Target, a Bacillus MarR family transcriptional regulator: MNSYFERVSSNLNHDDLAVLTYLNQNDASIKLKAMSKQEVIEESSKAGMTLSEAAIRKALYRLEALMFIEIVPGSRNHKLMITDFGTSALLSQLERIDS

Starting antibody Fv: VH: EVQLVESGGGLIQPGGSLRLSCAASGLTNDFYEFSWVRQAPGKGLEWVSVIWTQGYRRYADSVKGRFTISRDNSKNTLYLQMNSLRAEDTAVYYCARPAGDDSSWGQGTLVTVSS VL: DIQMTQSPSSLSASVGDRVTITCQASQDIDTRANWYQQKPGKAPKLLIYDSSKLQTGVPSRFSGSGSGTDFTFTISSLQPEDIATYYCQQSYRLASTFGQGTRLEIK

Structure prediction before any mutation:
Amino acid sequence: MNSYFERVSSNLNHDDLAVLTYLNQNDASIKLKAMSKQEVIEESSKAGMTLSEAAIRKALYRLEALMFIEIVPGSRNHKLMITDFGTSALLSQLERIDS
Amino acid sequence: EVQLVESGGGLIQPGGSLRLSCAASGLTNDFYEFSWVRQAPGKGLEWVSVIWTQGYRRYADSVKGRFTISRDNSKNTLYLQMNSLRAEDTAVYYCARPAGDDSSWGQGTLVTVSS
Amino acid sequence: DIQMTQSPSSLSASVGDRVTITCQASQDIDTRANWYQQKPGKAPKLLIYDSSKLQTGVPSRFSGSGSGTDFTFTISSLQPEDIATYYCQQSYRLASTFGQGTRLEIK
């Protein structure tokens, strides 16, 4: 329902939005492009906003519970994908300009 | 060490437009977050807008639809286009990096909106 | 938006005193609180980030602590050059709001 989705999306914090952004920016919507937790941390460092291990773990729990990300099954690295729900939540909270 | 210098402030009538610039130097990373923060005379700090180098941006409700944050990577310059200016937009405008090891603030540029 | 309620709004203390300023967030912000010093006519200067991390070059008399909703900023021994307004800021959300400020004066 739209009001539930809006409330959930508006409660995403900076770390949640950052994780979704790095996954979306790297086209991590398919298994071939799925990203590890460490790759997401590396992206955050490039942005000058380094995510700690504790911070990213909390964000991943929230995002997976909301179905905004998925963990690729059987992956020892726990590769991460952004879902269509995650993409919609990200875009609802951030404005993007065509490059 | 990142250094930020704002420019473009001035006196403008209500309903007018101004574009603020923030020239950045010393950038060592490809993906920077930058914010505009303003301070009305005698008042506290108010966050205005944020942009990531990927072009994602967000605005305070008080400026949404009137202000546009942007970046020219070839010039390492951040912009704030301010349209439909109101008296309550009168403030010193700072560009800033996020809190952290790479934190930096400019000196600010004054925007006065008065008839 | 997350409200940051700062206390006290102003404070007068003597050189050598221990000064404590508090900030309360309207919701849990984990450790995402930052503290700035602003002197008249100057840009804000970051002192403490992520609740307790001291920025490079900041004197060790400045410290911070807290998590969740309650955050504390401390000057262990007040110096004359510490006359300023101090702001807390949350960076838990992208709308990174500030407390209303605490003006610190020396008796």
């Amino acid at each position: 329902m739209n009001s539930y989705f809006e409330r959930v999306s508006s409660n995403l914090n900076h770390d949640d939005l950052a994780v979704l952004t790095y996954l979306n920016q790297n086209d991590a919507s398919i298994k071939l492009k799925a990203m590890s937790k460490q790759e997401v941390i590396e992206e955050s460092s490039k942005a000058g906003m380094t995510l700690s291990e504790a911070a990213i773990r909390k964000a991943l729990y929230r995002l997976e519970a909301l179905m905004f990300i998925e963990i690729v099954p059987g992956s020892r690295n726990h590769k991460l994908m952004i879902t269509d729900f995650g993409t919609s939540a990200l875009l609802s909270q951030l404005e993007r300009i065509d490059s | 060490e990142v250094q930020l210098v704002e420019s473009g402030g001035g006196l403008i009538q209500p309903g007018g437009s101004l574009r603020l610039s923030c020239a950045a130097s010393g950038l060592t990373n490809d993906f920077y977050e930058f914010s505009w923060v303003r301070q009305a005379p005698g008042k506290g700090l108010e966050w205005v807008s944020v942009i990531w180098t990927q072009g994602y941006r967000r605005y305070a409700d008080s400026v949404k639809g009137r202000f546009t944050i942007s970046r020219d990577n070839s010039k390492n310059t951040l912009y704030l286009q301010m349209n439909s200016l109101r008296a309550e937009d009168t403030a010193v405008y700072y560009c800033a990096r996020p809190a952290g090891d790479d934190s930096s603030w400019g000196q600010g540029t004054l925007v006065t909106v008065s008839s | 938006d997350i409200q940051m309620t700062q206390s006290p709004s102003s404070l007068s203390a003597s050189v050598g005193d221990r000064v404590t300023i508090t900030c309360q967030a309207s919701q849990d912000i984990d450790t995402r609180a930052n503290w700035y010093q602003q002197k008249p006519g100057k840009a804000p200067k970051l002192l403490i980030y992520d609740s307790s991390k001291l920025q490079t070059g900041v004197p060790s008399r400045f410290s911070g602590s807290g998590s969740g909703t309650d955050f504390t900023f401390t000057i262990s021994s007040l110096q004359p050059e510490d006359i300023a307004t101090y702001y807390c800021q949350q960076s838990y959300r992208l709308a990174s709001t500030f407390g209303q400020g605490t003006r610190l004066e020396i008796k």

The site is largely helical, running along target His14 to Thr21 and out to loop residues Leu94 to Ile97, with charged Asp15 and Lys58 facing the light chain. Each chain is numbered sequentially. Residues marked heavy or light are the antibody's, and the reference is the best design so far. However plausible, all structures and binding effects here are computed, not measured.

Q: With tryptophan in place of light Tyr92 and phenylalanine in place of light Leu94, is the design expected to keep, gain or lose binding?

A: It is likely to gain, and becomes the reference. In CDR-L3, light Trp92 gives up a hydrogen bond to target Asn13 but keeps the backbone bond to His14. Light Phe94 still covers target His14 and Leu17 and now reaches target Leu94. Larger rings may bury more surface, though neither swap is isolated.

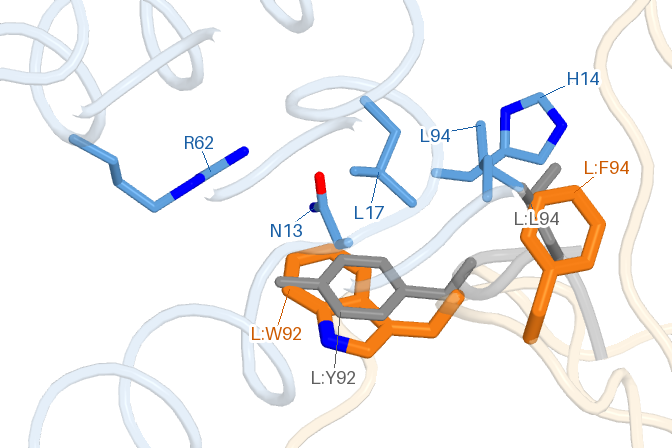
Light Trp92 and Phe94 near target Asn13, His14, Leu17 and Leu94, with old side chains gray, new ones orange and the target blue. The close-ups each come from a single predicted structure, whose polar contacts are dashed; a bond that most other predictions lack is treated as absent in the text.

Q: Is a design with lysine in place of heavy Gly55 and aspartate in place of light Arg93 worth making for tighter binding?

A: No, it is predicted to bind worse. Light Arg93 hydrogen-bonds to target Ser10 and Asn11, whereas the short aspartate only grazes His14. Heavy Lys55, like the glycine, makes little contact, and the antibody shifts position.

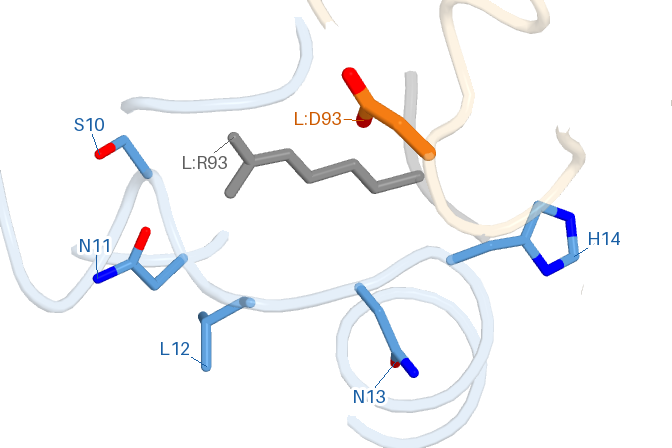
Aspartate in place of light Arg93, beside target Ser10 to His14.

Q: Does phenylalanine in place of heavy Trp52 make the complex less stable?

A: No, predicted stability rises, and this is the new reference. The smaller CDR-H2 ring keeps target Ala18 and Leu94, adds Thr21 and releases His14, Leu17 and Met49. Heavy Thr53 now meets target Gln25. Fit seems to matter more than reach.

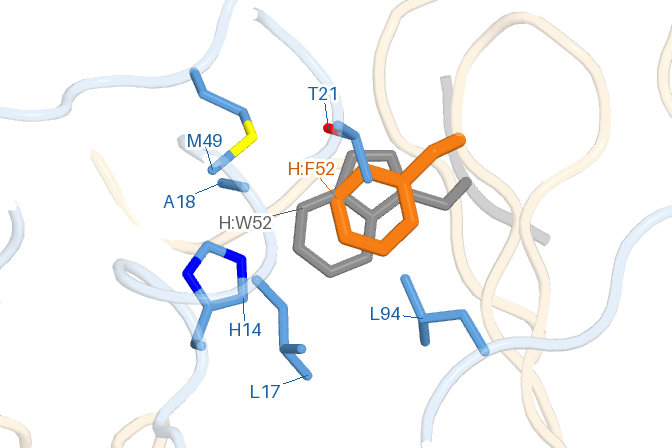
Phenylalanine in place of heavy Trp52, near target Ala18, Thr21 and Leu94.

Q: Should glutamine in place of heavy Tyr32, with leucine in place of heavy Pro98, keep, gain or lose binding?

A: The prediction is a loss. Heavy Tyr32, in CDR-H1, lies against target Tyr22 and hydrogen-bonds to its backbone and to Thr21. Glutamine holds only target Ala47, and heavy Leu98 finds no steady partner. The missing tyrosine is a plausible cause.

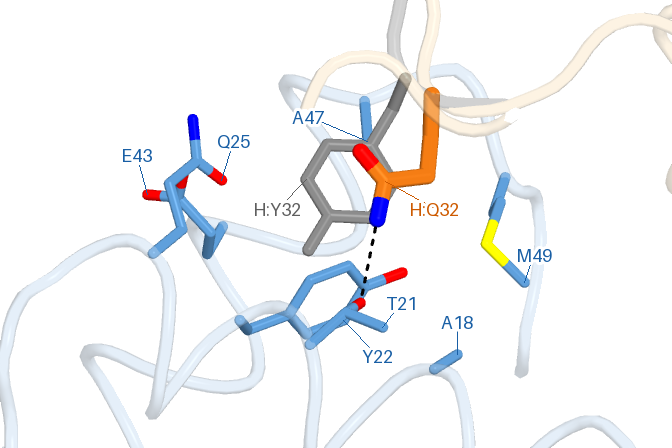
Glutamine in place of heavy Tyr32, near target Thr21, Tyr22 and Ala47.

Q: For tighter binding, is it worth putting glycine in place of heavy Gln54 and proline in place of heavy Asp101?

A: Yes, binding is predicted to improve, and the reference takes both swaps. Heavy Gln54 has no steady contact, but glycine hydrogen-bonds through its backbone to target Gln25, perhaps thanks to its flexibility. Heavy Pro101 makes no lasting contact, although neighboring heavy Asp102 now meets target Thr50. Either swap could be responsible.

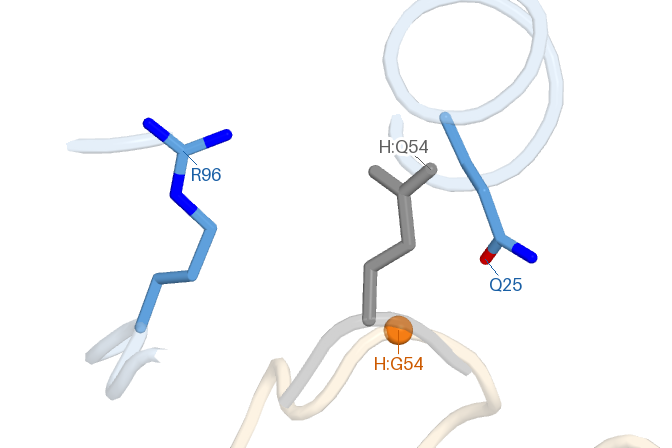
Glycine in place of heavy Gln54, near target Gln25 and Arg96.

Q: Do isoleucine in place of heavy Phe31 and tryptophan in place of light Asp30 destabilize the complex?

A: Yes, it is modelled as less stable. Heavy Ile31 adds contact with target Lys46, but light Trp30 trades a salt bridge with target Lys58 for packing against Ala54, Ala55 and Lys58. Heavy Tyr32 also loses its hydrogen bonds.

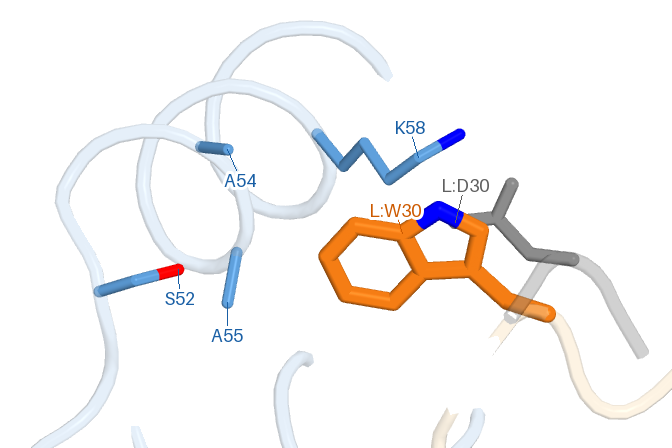
Tryptophan in place of light Asp30, near target Ala54, Ala55 and Lys58.

Q: With leucine in place of heavy Phe52 and tyrosine in place of light Trp92, is binding kept, gained or lost?

A: Some is likely lost. Light Tyr92 matches the tryptophan's contacts, while heavy Leu52 keeps target Thr21 but lets go of Ala18 and Leu94. That points toward the leucine without proving it.

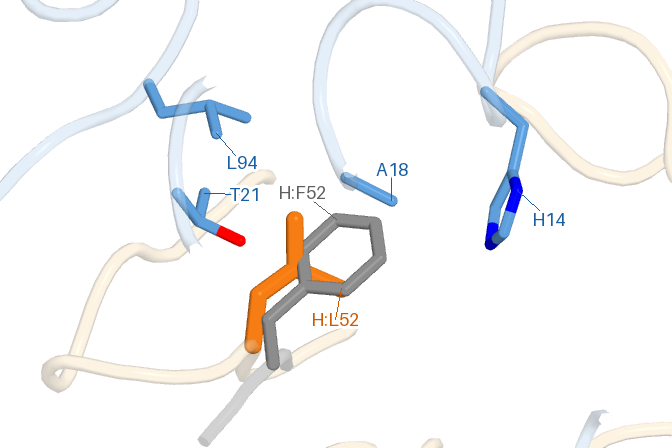
Leucine in place of heavy Phe52, near target Ala18, Thr21 and Leu94.

Q: Would aspartate in place of heavy Phe31 and tryptophan in place of heavy Phe52 be worth synthesizing?

A: No, weaker binding is expected. Heavy Asp31 only brushes the target. Heavy Trp52 regains target His14, Leu17 and Met49 but leaves Thr21, and heavy Tyr32 loses its hydrogen bonds. This agrees with the earlier preference for phenylalanine.

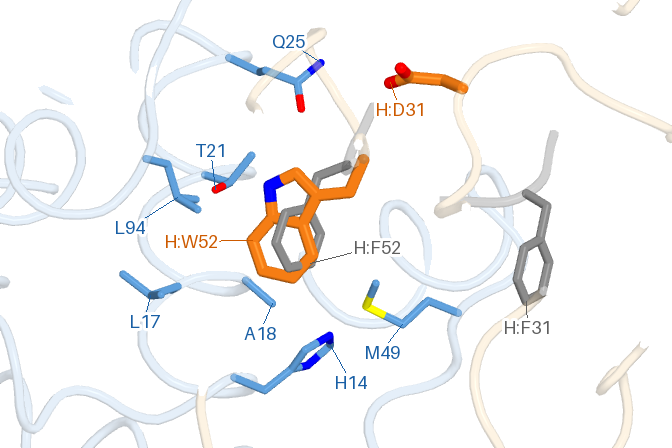
Heavy Asp31 and Trp52, near target His14, Leu17, Ala18 and Gln25.

Q: Is the association less stable with glutamate in place of heavy Arg57 and tyrosine in place of heavy Arg58?

A: Yes, predicted stability falls. Heavy Glu57 keeps the backbone bond to target Glu95 but sets a negative charge beside that acid, so repulsion is a likely cost. Heavy Tyr58 rests against target Leu94, as the arginine does.

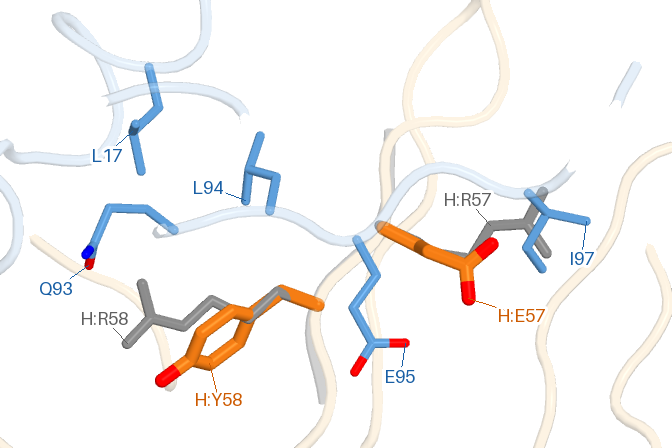
Heavy Glu57 and Tyr58, near target Leu94, Glu95 and Ile97.

Q: Are valine in place of heavy Asn29 and histidine in place of heavy Thr53 expected to keep, gain or lose binding?

A: They are expected to lose binding. Heavy Val29 drops a faint contact with target Lys46, and heavy His53 meets target Gln25 as threonine does. These local changes explain little, but heavy Tyr32 again loses its hydrogen bonds.

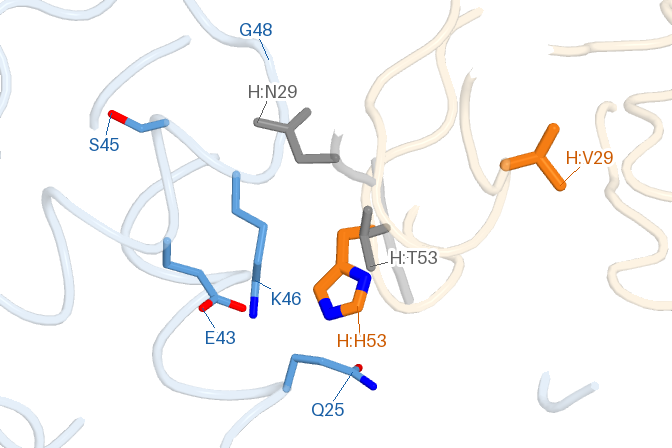
Heavy Val29 and His53, near target Gln25 and Lys46.

Q: Is isoleucine in place of heavy Phe52 worth making for a tighter binder?

A: No, predicted binding is far worse. Like leucine, isoleucine touches only target Thr21, and neighboring heavy Thr53 loses target Gln25. This lone swap suggests that a branched hydrophobic side chain cannot stand in for the flat ring.

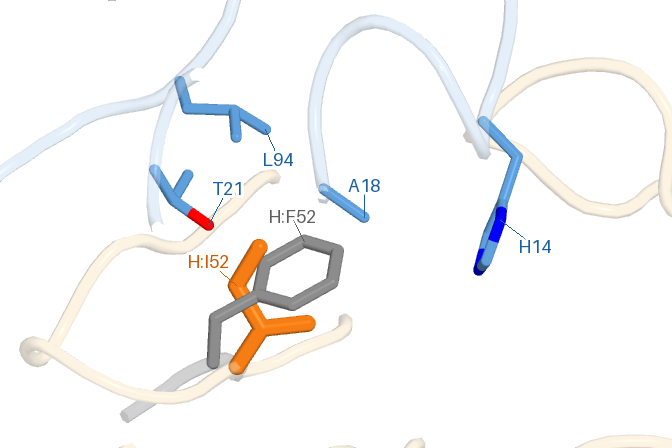
Isoleucine in place of heavy Phe52, near target Ala18, Thr21 and Leu94.

Q: Do tyrosine in place of heavy Phe52 and proline in place of heavy Tyr56 make the complex less stable?

A: Yes, far less in the model. Heavy Tyr56 nestles among target Thr21, Leu90, Leu91, Leu94 and Arg96, hydrogen-bonding to Asn24 and Arg96. Proline retains only target Leu94. Heavy Tyr52 keeps only target Thr21, so both swaps may contribute.

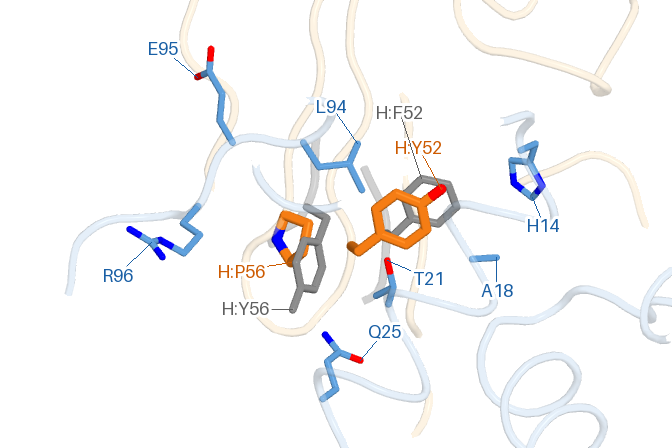
Heavy Tyr52 and Pro56, near target Thr21, Leu94 and Arg96.

Q: Does lysine in place of light Arg93 keep, gain or lose binding?

A: Predicted binding is about the same, and the reference keeps arginine. Lysine still hydrogen-bonds to target Asn11 and also touches Asn13. Either long, positive side chain appears to serve.

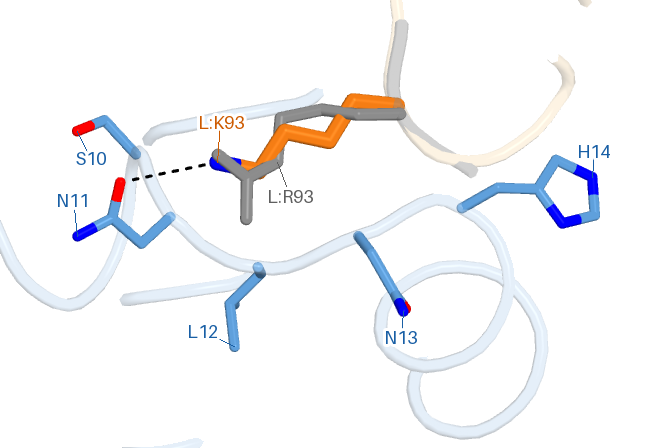
Lysine in place of light Arg93, near target Asn11 and Asn13.

Q: Is tryptophan in place of light Asp30, on its own, worth synthesizing?

A: No, it is predicted to bind worse. The ring again lies against target Ala54, Ala55 and Lys58, while the salt bridge and heavy Tyr32's hydrogen bonds disappear. Extra packing apparently does not repay those losses.

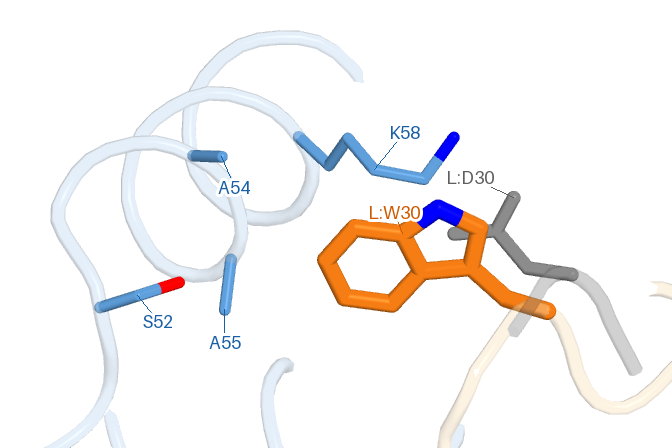
Tryptophan alone in place of light Asp30, near target Ala54, Ala55 and Lys58.

Q: Do aspartate in place of heavy Tyr56 and arginine in place of light Ser91 destabilize the association?

A: Yes, severely by prediction, and no reliable binding arrangement emerges. Aspartate puts a charge where the ring sat among target leucines, and arginine adds bulk where serine only skimmed target His14. Either could be disruptive.

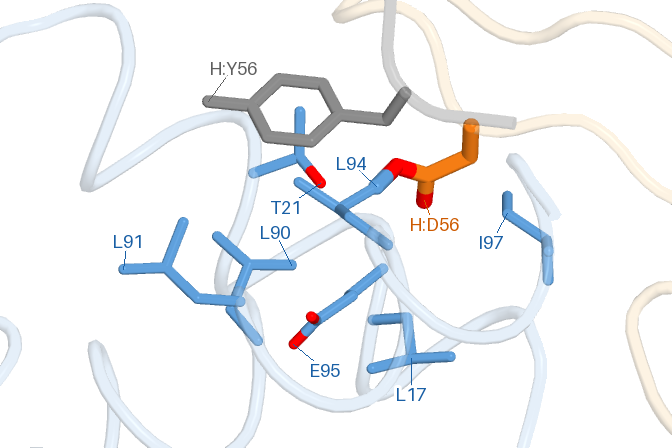
Aspartate in place of heavy Tyr56, near target Leu90, Leu91 and Leu94.

The best design carries heavy Phe52, Gly54 and Pro101 with light Trp92 and Phe94. It is predicted to bind far better than the start, with a confidently modelled interface.

Final sequence: VH: EVQLVESGGGLIQPGGSLRLSCAASGLTNDFYEFSWVRQAPGKGLEWVSVIFTGGYRRYADSVKGRFTISRDNSKNTLYLQMNSLRAEDTAVYYCARPAGPDSSWGQGTLVTVSS VL: DIQMTQSPSSLSASVGDRVTITCQASQDIDTRANWYQQKPGKAPKLLIYDSSKLQTGVPSRFSGSGSGTDFTFTISSLQPEDIATYYCQQSWRFASTFGQGTRLEIK

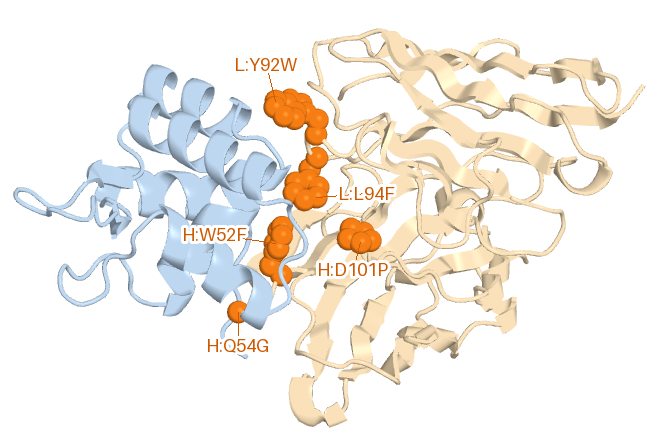
The final complex, with the target pale blue, the antibody pale orange and changed side chains as orange spheres.

Against this target, the predictions favor an aromatic core: phenylalanine at heavy 52 over target Ala18, Thr21 and Leu94, tyrosine at heavy 56 among the target's leucines, and tyrosine at heavy 32 bonding to target Thr21 and Tyr22. Large rings at light 92 and 94 are favored as a pair, as are heavy Gly54 and Pro101. Around this core, the models suggest keeping aspartate at light 30 for target Lys58, a long positive side chain at light 93, and the untested pairings of light Arg32 with target Asp15 and heavy Glu33 with target His14.

They disfavor branched or bulkier residues at heavy 52, removing the ring at heavy 56, and an acid beside target Glu95. Many designs with weaker predicted binding also lose heavy Tyr32's hydrogen bonds, so those are worth checking even after a distant swap.